# Changing a minibinder against DmlR

The target is the HTH-type transcriptional regulator DmlR from Halopseudomonas laoshanensis.

Target sequence: MQLGVDDRDVDPIREAVDLVVRLTSNPPDGLVARKLMPVEQILCATPRYLEAAPTIAHPHDLSAHSCLYLGEQERDNRWQFRKDSEWAEVIVDGRYVANHSEIRLDAVLSDLGVGCLPDFMAREAISQGDVVRVLADWEFQAKYSGQAYVLYPPSRFVVPKFRALIDHLVDGLVEPRT

Starting binder, the first baseline: MFNILFNADDDDDLVDYMRRLLREYGDPVDEDLLRRVIRSLRDFLQRFGDDDDVIYVFYFDRDGEFRRRILRRRR

This is the structural model for those sequences.
Amino acid sequence: MQLGVDDRDVDPIREAVDLVVRLTSNPPDGLVARKLMPVEQILCATPRYLEAAPTIAHPHDLSAHSCLYLGEQERDNRWQFRKDSEWAEVIVDGRYVANHSEIRLDAVLSDLGVGCLPDFMAREAISQGDVVRVLADWEFQAKYSGQAYVLYPPSRFVVPKFRALIDHLVDGLVEPRT
Amino acid sequence: MFNILFNADDDDDLVDYMRRLLREYGDPVDEDLLRRVIRSLRDFLQRFGDDDDVIYVFYFDRDGEFRRRILRRRR
Repeated sequence: MQLGVDDRDVDPIREAVDLVVRLTSNPPDGLVARKLMPVEQILCATPRYLEAAPTIAHPHDLSAHSCLYLGEQERDNRWQFRKDSEWAEVIVDGRYVANHSEIRLDAVLSDLGVGCLPDFMAREAISQGDVVRVLADWEFQAKYSGQAYVLYPPSRFVVPKFRALIDHLVDGLVEPRT
Repeated sequence: MFNILFNADDDDDLVDYMRRLLREYGDPVDEDLLRRVIRSLRDFLQRFGDDDDVIYVFYFDRDGEFRRRILRRRR
């Protein structure tokens, strides 16, 4: 079943488009994949919320918390974590479900719970101390996390105009990280 | 997910195909990523593009509406 979706994605993309920007952990075979930027979903909460709530030291502790997550798919409240060789899964019970990350950030900033946010949406609030990361020592295996790629057939890169466009896009969006 | 076409022939068959393709993925566009990509594409057109160059960007927005952005060099 999921294999059929992967097969469809590869074929239509190659036939229909010059370039695709896609967030994925598993770029398809047959297309060139150039990294643009990572997109990490992270868990955040305000210090005030955390002071009034039970301690969060392990992913399973989240079951005692209000969690704000994406509600696009039926299993979006299923959060998976990995730390070294340990794996954990928790079904969170959220008071607020909002698909728009800006609305989820506003809810987190209003002390409403632990929110799942793209890292770039939370970056300013984290730098100002308005929110902190929760379970940052765990790798959050979020469905909407991954590496943003630009994808294209190899034949596009030999065309000078397309090569220039692709290189410009890659150079302009690669974030300095390490 | 969003699709980018450079100097394509933007006809109704292509638009219909793009709508169908993007609807099947079901994922909404990450609007902050899209905004950053569009800024980079506009910068490309201003710095390196010809006056005839055009970039099309296709996506479904957060409200579930099919969108087509047309990017051209500005004077």

All structures and binding outcomes here are computed, not measured.

## Round 1: P28V/R62K

Q: In the binder's loops, Pro28 grazes the target's Glu72 and Arg62 grazes its His100. Does P28V/R62K help, hurt or make no difference?

A: It is predicted to be neutral, so the baseline stays. Val28 still only grazes Glu72, while Lys62 settles against the target's Glu72 and Asn99. These loop positions seem tolerant.

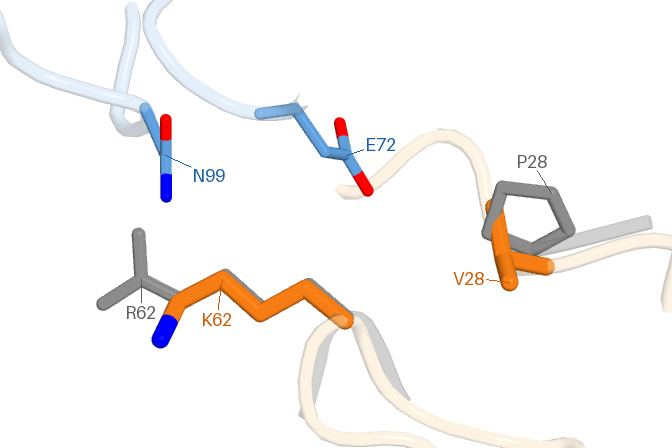
R62K and P28V near the target's Glu72 and Asn99, with old side chains gray, new ones orange and target residues blue. These views use one predicted model apiece and draw its polar contacts as dashes; the description keeps to bonds found in a majority of the models.

## Round 2: E31V/D43E/F44L/I55S

Q: In the binder's second helix, Glu31 brushes the target's His100, Asp43 hydrogen-bonds to His168, and Phe44 rests on Ala164, Leu165 and His168. Binder strand residue Ile55 skims Leu165. Plainly, does E31V/D43E/F44L/I55S help or harm?

A: It harms predicted binding severely and is dropped. No reliable bound arrangement emerges. Shrinking two hydrophobic side chains beside Leu165 may be responsible, but no change is isolated.

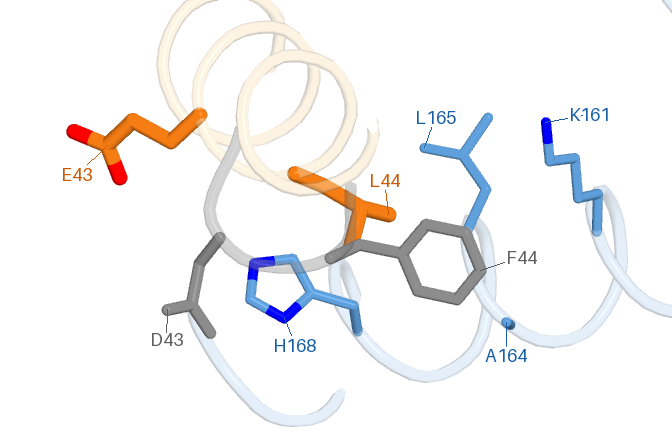
F44L and D43E with the target's Ala164, Leu165 and His168.

## Round 3: N3G/D32K

Q: Asn3, in the binder's first strand, touches the target's Val17, and Asp32, in its second helix, lies against the target's Phe120 and Met121. Is N3G/D32K a stronger binder?

A: No, it is predicted to be weaker, and the baseline stays. Gly3 only skims the target's Leu19 and Val20, and Lys32 finds no lasting partner. Glycine may loosen the strand, and the long, positive lysine may fit poorly where aspartate sat.

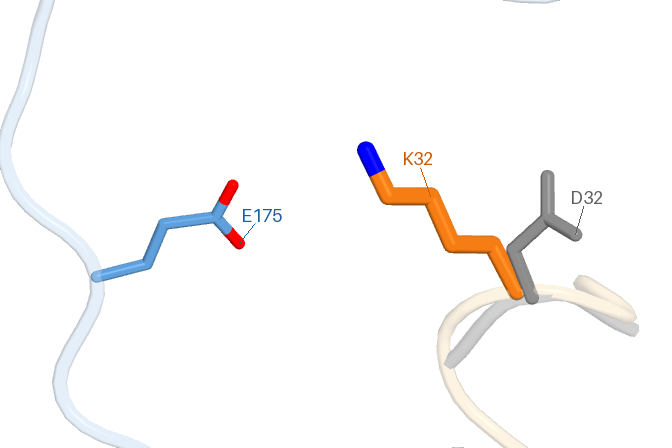
D32K with the target's Glu175.

## Round 4: M18F/F44Q

Q: Met18, in the binder's first helix, touches the target's Ala16 and Val17, while binder Phe44 covers Leu165 and its neighbors. Does M18F/F44Q bind more tightly than the baseline?

A: No, predicted binding is far weaker, and the pair is dropped. The binder's placement becomes uncertain. Polar glutamine probably covers the hydrophobic patch poorly, though a bulky Phe18 could also interfere.

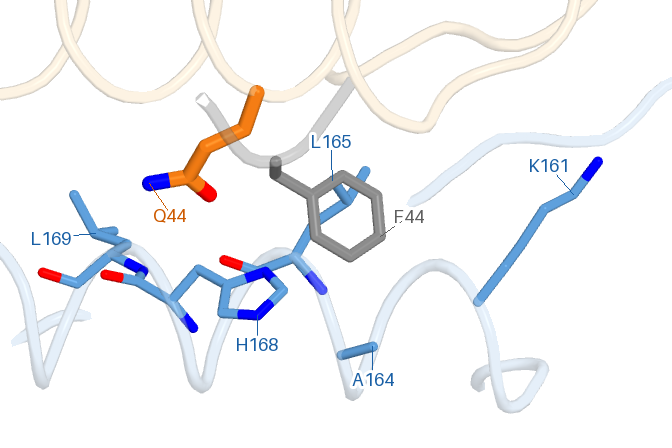
F44Q with the target's Ala164, Leu165, His168 and Leu169.

## Round 5: N3L/F6Y

Q: In the binder's first strand, Asn3 touches the target's Val17, and Phe6 lies against Lys161, Phe162 and Leu165, with a backbone hydrogen bond to Asp18. How would you rate N3L/F6Y?

A: It helps in the prediction and becomes the baseline. Leu3 reaches the target's Val20 as well as Val17, while Tyr6 keeps the old contacts. A hydrophobic side chain plausibly suits the valines better than an amide does.

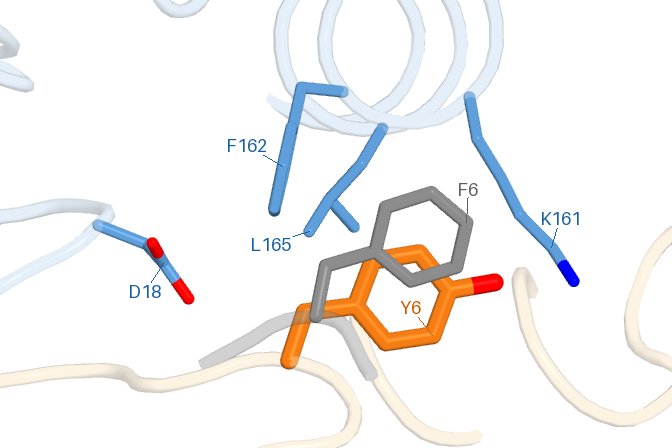
F6Y with the target's Asp18, Lys161, Phe162 and Leu165.

## Round 6: Y25L/R62P

Q: Tyr25, in the binder's first helix, touches the target's Pro12 and Ile13 and makes a backbone hydrogen bond to Arg22. Binder Arg62 touches the target's Asn99 and forms a salt bridge with Glu72. Does Y25L/R62P help or harm?

A: Neither, really, by the prediction, so the baseline stays. Leu25 keeps the Ile13 and Arg22 contacts, and Pro62 meets the target's His100 instead. The salt bridge appears dispensable.

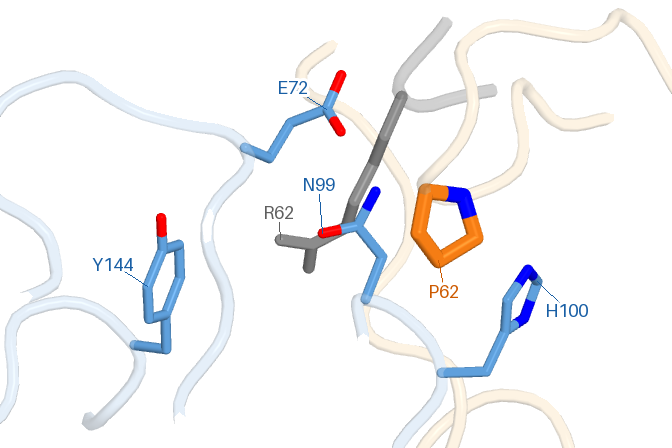
R62P with the target's Glu72, Asn99, His100 and Tyr144.

## Round 7: Y6E/R36L/D50Y/R62K

Q: Binder Tyr6 lies against the target's Lys161, Phe162 and Leu165, and second-helix Arg36 against Met37 and Phe120. In the binder's loops, Asp50 pairs with the target's Lys161 and Arg62 with Glu72. Is Y6E/R36L/D50Y/R62K stronger?

A: No, it is modelled as weaker and is dropped. Glu6 loses steady contact, and Tyr50 only brushes Lys161. Lys62 keeps its salt bridge, and Leu36 adds the target's Leu173. Losing the ring at 6 and the charge pair at 50 probably outweighs that gain.

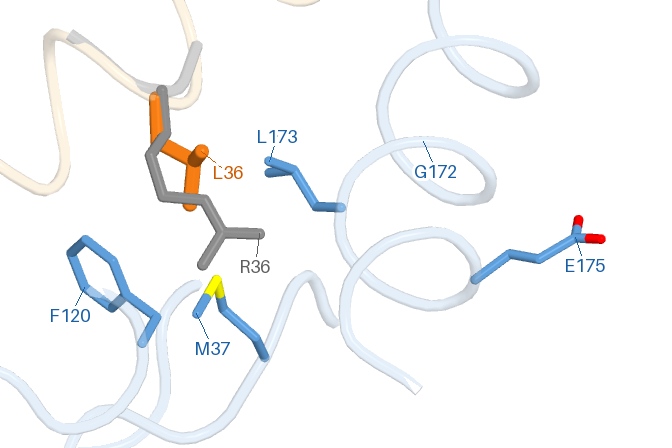
R36L with the target's Met37, Phe120 and Leu173.

## Round 8: Y6F/R35M

Q: Binder Tyr6 sits by the target's Lys161, Phe162 and Leu165, and second-helix Arg35 hydrogen-bonds to the target's His100. Does Y6F/R35M bind more tightly?

A: No, predicted binding is essentially unchanged, and the baseline stays. Phe6 still meets Lys161 and Phe162, while Met35 has no steady partner. The tyrosine hydroxyl seems unimportant, which points toward Leu3 for round 5's gain without proving it.

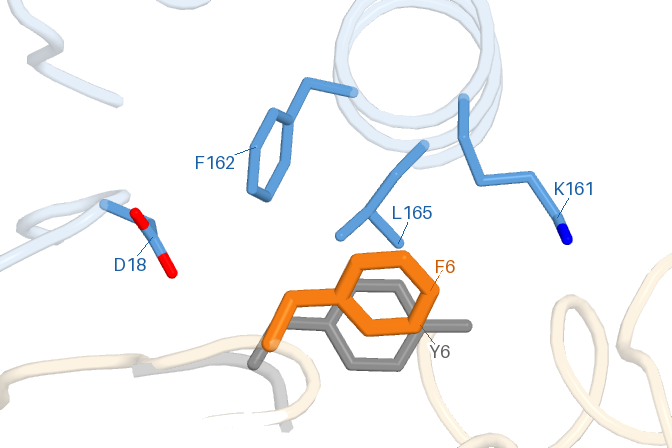
Y6F with the target's Asp18, Lys161, Phe162 and Leu165.

## Round 9: P28R/D30E

Q: In a binder loop, Pro28 now has no steady partner, and Asp30 just reaches the target's Leu23 and Tyr144. Is P28R/D30E helpful, harmful or neutral?

A: It is predicted to help and becomes the baseline. Glu30 rests against Leu23 and Tyr144, while Arg28 grazes the target's Glu72 and Tyr144. Glutamate's extra methylene may close a gap while keeping the charge, although either change could be responsible.

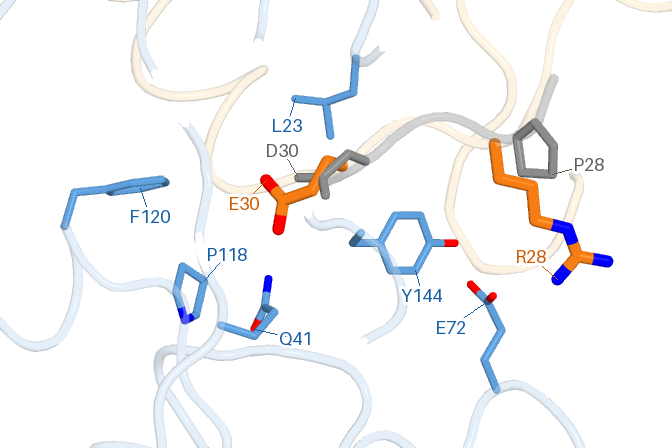
D30E and P28R with the target's Leu23, Glu72 and Tyr144.

## Round 10: L5V/R28A/R35K/F44I

Q: Binder strand residue Leu5 skims the target's Ala16 through Asp18, and Arg28 skims Glu72 and Tyr144. Binder Arg35 pairs with the target's Glu102, and Phe44 covers Ala164, Leu165 and His168. Does L5V/R28A/R35K/F44I help or harm?

A: It harms predicted binding and is dropped. Val5 stays marginal, Ala28 touches Tyr144, and Lys35 loses the salt bridge. Ile44 trades the target's Ala164 for Leu169. Branched isoleucine may replace the flat ring poorly, but the lost charge pair could also matter.

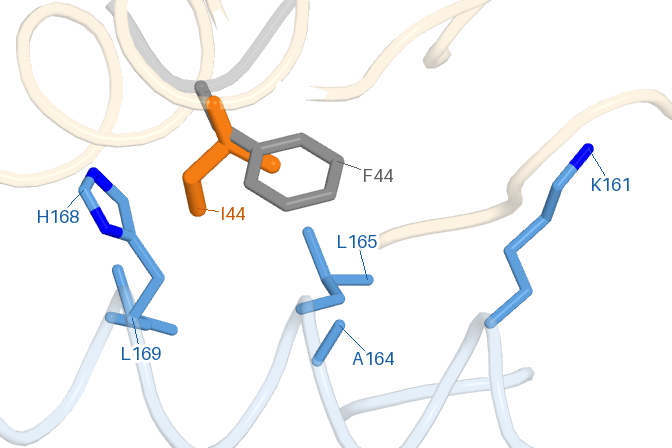
F44I with the target's Ala164, Leu165, His168 and Leu169.

## Round 11: L3N/L5P/Y17F/E30F

Q: Binder Leu3 touches the target's Val17 and Val20, and Leu5 skims the same stretch. The binder's first-helix Tyr17 meets the target's Ala16, and its Glu30 meets Leu23 and Tyr144. Is L3N/L5P/Y17F/E30F stronger?

A: No, it is predicted to be far weaker and is dropped. The binder shifts, its positions 3, 5 and 17 lose contact, and Phe30 moves to the target's Val39 and Pro118. The backbone pairing of binder Phe2 with target Val21 also disappears. Proline, lacking an amide hydrogen, may well disrupt this strand.

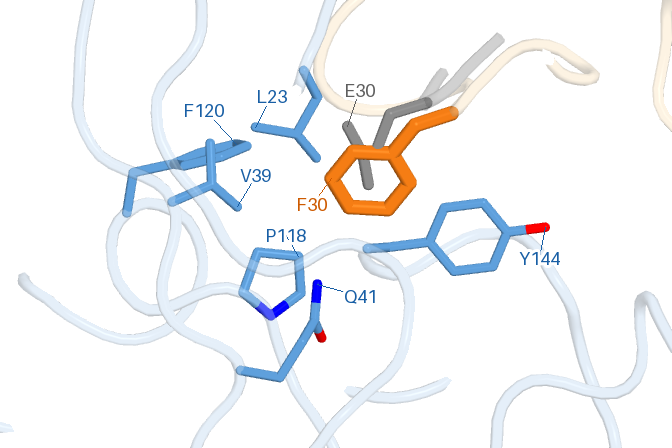
E30F with the target's Leu23, Val39, Pro118 and Tyr144.

## Round 12: E30I/V37M

Q: Binder Glu30 lies against the target's Leu23 and Tyr144, and second-helix Val37 against the target's Val21. Does E30I/V37M bind more tightly?

A: No, computed binding is weaker, and the baseline stays. Ile30 swaps Tyr144 for the target's Phe120, and Met37 still touches Val21. Binder Leu33 loses the target's Met37 and Ala148, suggesting that the helix sits less snugly.

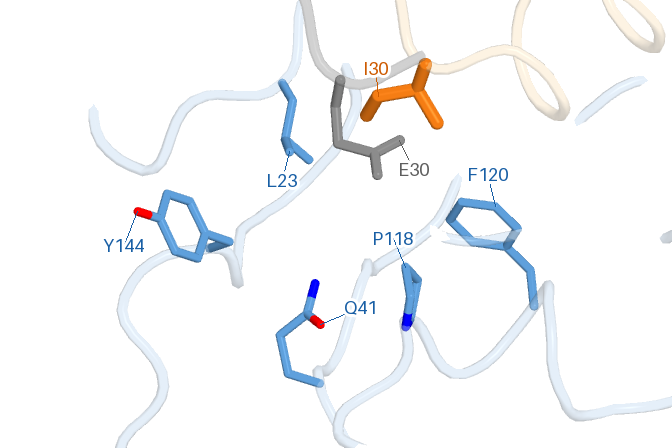
E30I with the target's Leu23, Phe120 and Tyr144.

## Round 13: Y25H/E30T/L33M/I55Y

Q: Binder Tyr25 makes a backbone hydrogen bond to the target's Arg22, and Glu30 meets Leu23 and Tyr144. The binder's second-helix Leu33 nestles among the target's Val21, Leu23, Met37 and Ala148, and its Ile55 touches Leu165. How does Y25H/E30T/L33M/I55Y rate?

A: It hurts greatly in the prediction and is dropped. His25 keeps its bond and touches the target's Ile13, but Thr30 disengages and Met33 loses Val21 and Leu23. Tyr55 stays on Leu165, which binder Tyr6 loses. Uncovering Leu23 is a plausible cause.

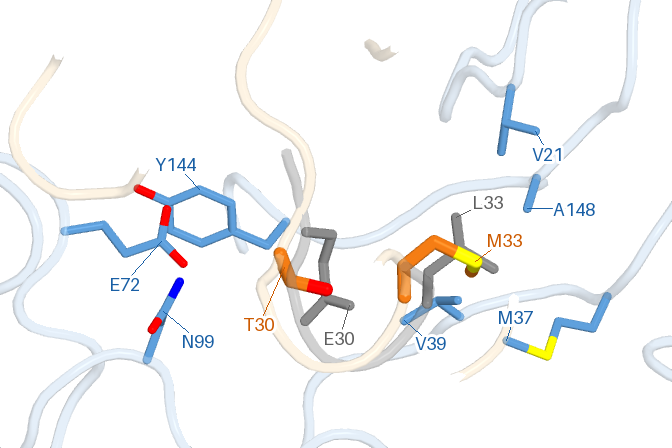
L33M and E30T with the target's Val21, Met37, Tyr144 and Ala148.

## Round 14: D27E/R36L/S40E/R62P

Q: Binder loop residue Asp27 has no steady partner. In the second helix, Arg36 touches the target's Met37 and Phe120 and pairs with Glu175, while Ser40 makes a backbone hydrogen bond to His168. Binder Arg62 contacts the target's Leu70, Asn99 and Tyr144. Both arginines sit near target arginines, Arg123 and Arg104 respectively. Does D27E/R36L/S40E/R62P help or harm?

A: It helps predicted binding and becomes the baseline. Glu27 pairs with the target's Arg22. Glu40 adds a hydrogen bond to His168, lies against the target's Gly172 and Leu173, and pairs with Arg177. Leu36 keeps Met37 and Phe120, and Pro62 keeps Asn99. Better charge matching may explain the gain, though R36L and R62P each appeared earlier in variants that did not improve.

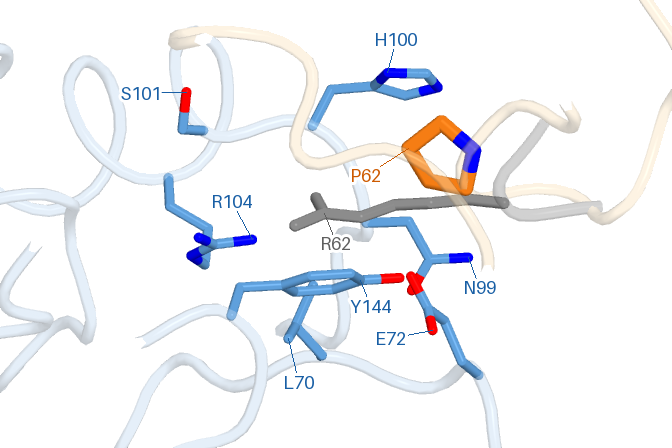
R62P with the target's Leu70, Asn99, Arg104 and Tyr144.

## Round 15: Y6K/V37F

Q: Binder Tyr6 covers the target's Lys161, Phe162 and Leu165, and binder Val37 touches the target's Val21. Is Y6K/V37F stronger?

A: No, it is predicted to be weaker and is dropped. Lys6 retains only the backbone bond to the target's Asp18. Phe37 adds the target's Leu19 and Leu169, but binder Glu40 loses a hydrogen bond to His168. The missing ring at 6 probably costs packing, and Phe37 may crowd the helix.

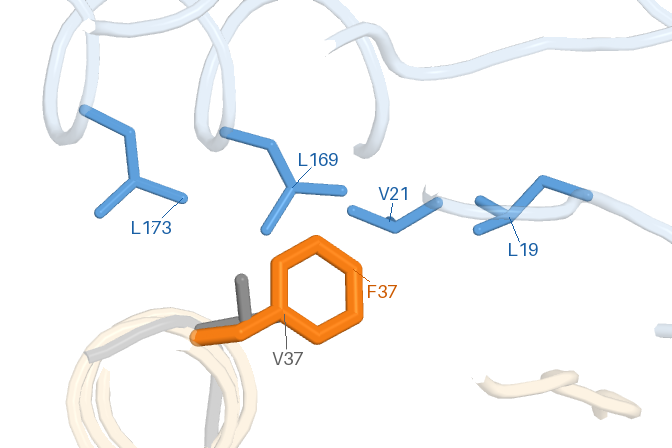
V37F with the target's Leu19, Val21 and Leu169.

## What DmlR wants from a binder

The best design carries N3L/F6Y/D27E/P28R/D30E/R36L/S40E/R62P and is predicted to bind far better than the start.

Final sequence: MFLILYNADDDDDLVDYMRRLLREYGERVEEDLLRLVIRELRDFLQRFGDDDDVIYVFYFDPDGEFRRRILRRRR

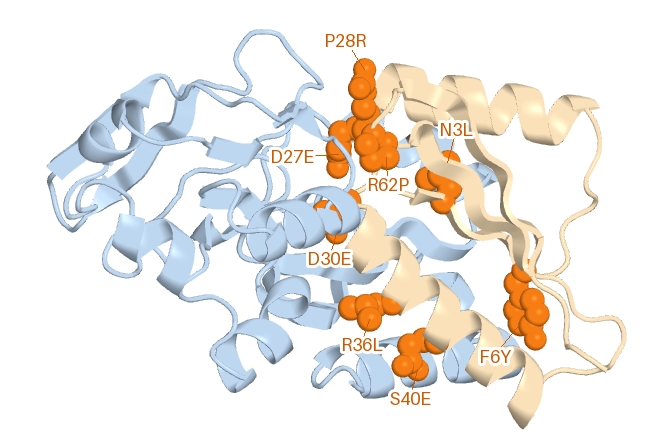
The final complex, with the target pale blue, the binder pale orange and side chains that differ from the start as orange spheres.

Because changes came in groups, individual preferences are inferences. The predictions favor an intact first strand, with binder Phe2 and Ile4 pairing backbone to backbone along the target's Asp18 to Val21. They favor leucine at binder position 3 and an aromatic ring at 6.

In the binder's second helix, they favor Leu33 and a compact Val37 on the target's hydrophobic strand residues, and Phe44 over Leu165 and His168. Acidic side chains do well at binder positions 27 and 40, facing the target's Arg22 and Arg177, as do Glu30 beside Leu23 and Tyr144 and Asp32 beside Phe120. Binder position 62 is tolerant.

The predictions disfavor variants with glycine or proline in the first strand, a charge at 6, lysine at 32, a larger residue at 37, or any of the tested replacements for Glu30 and Phe44.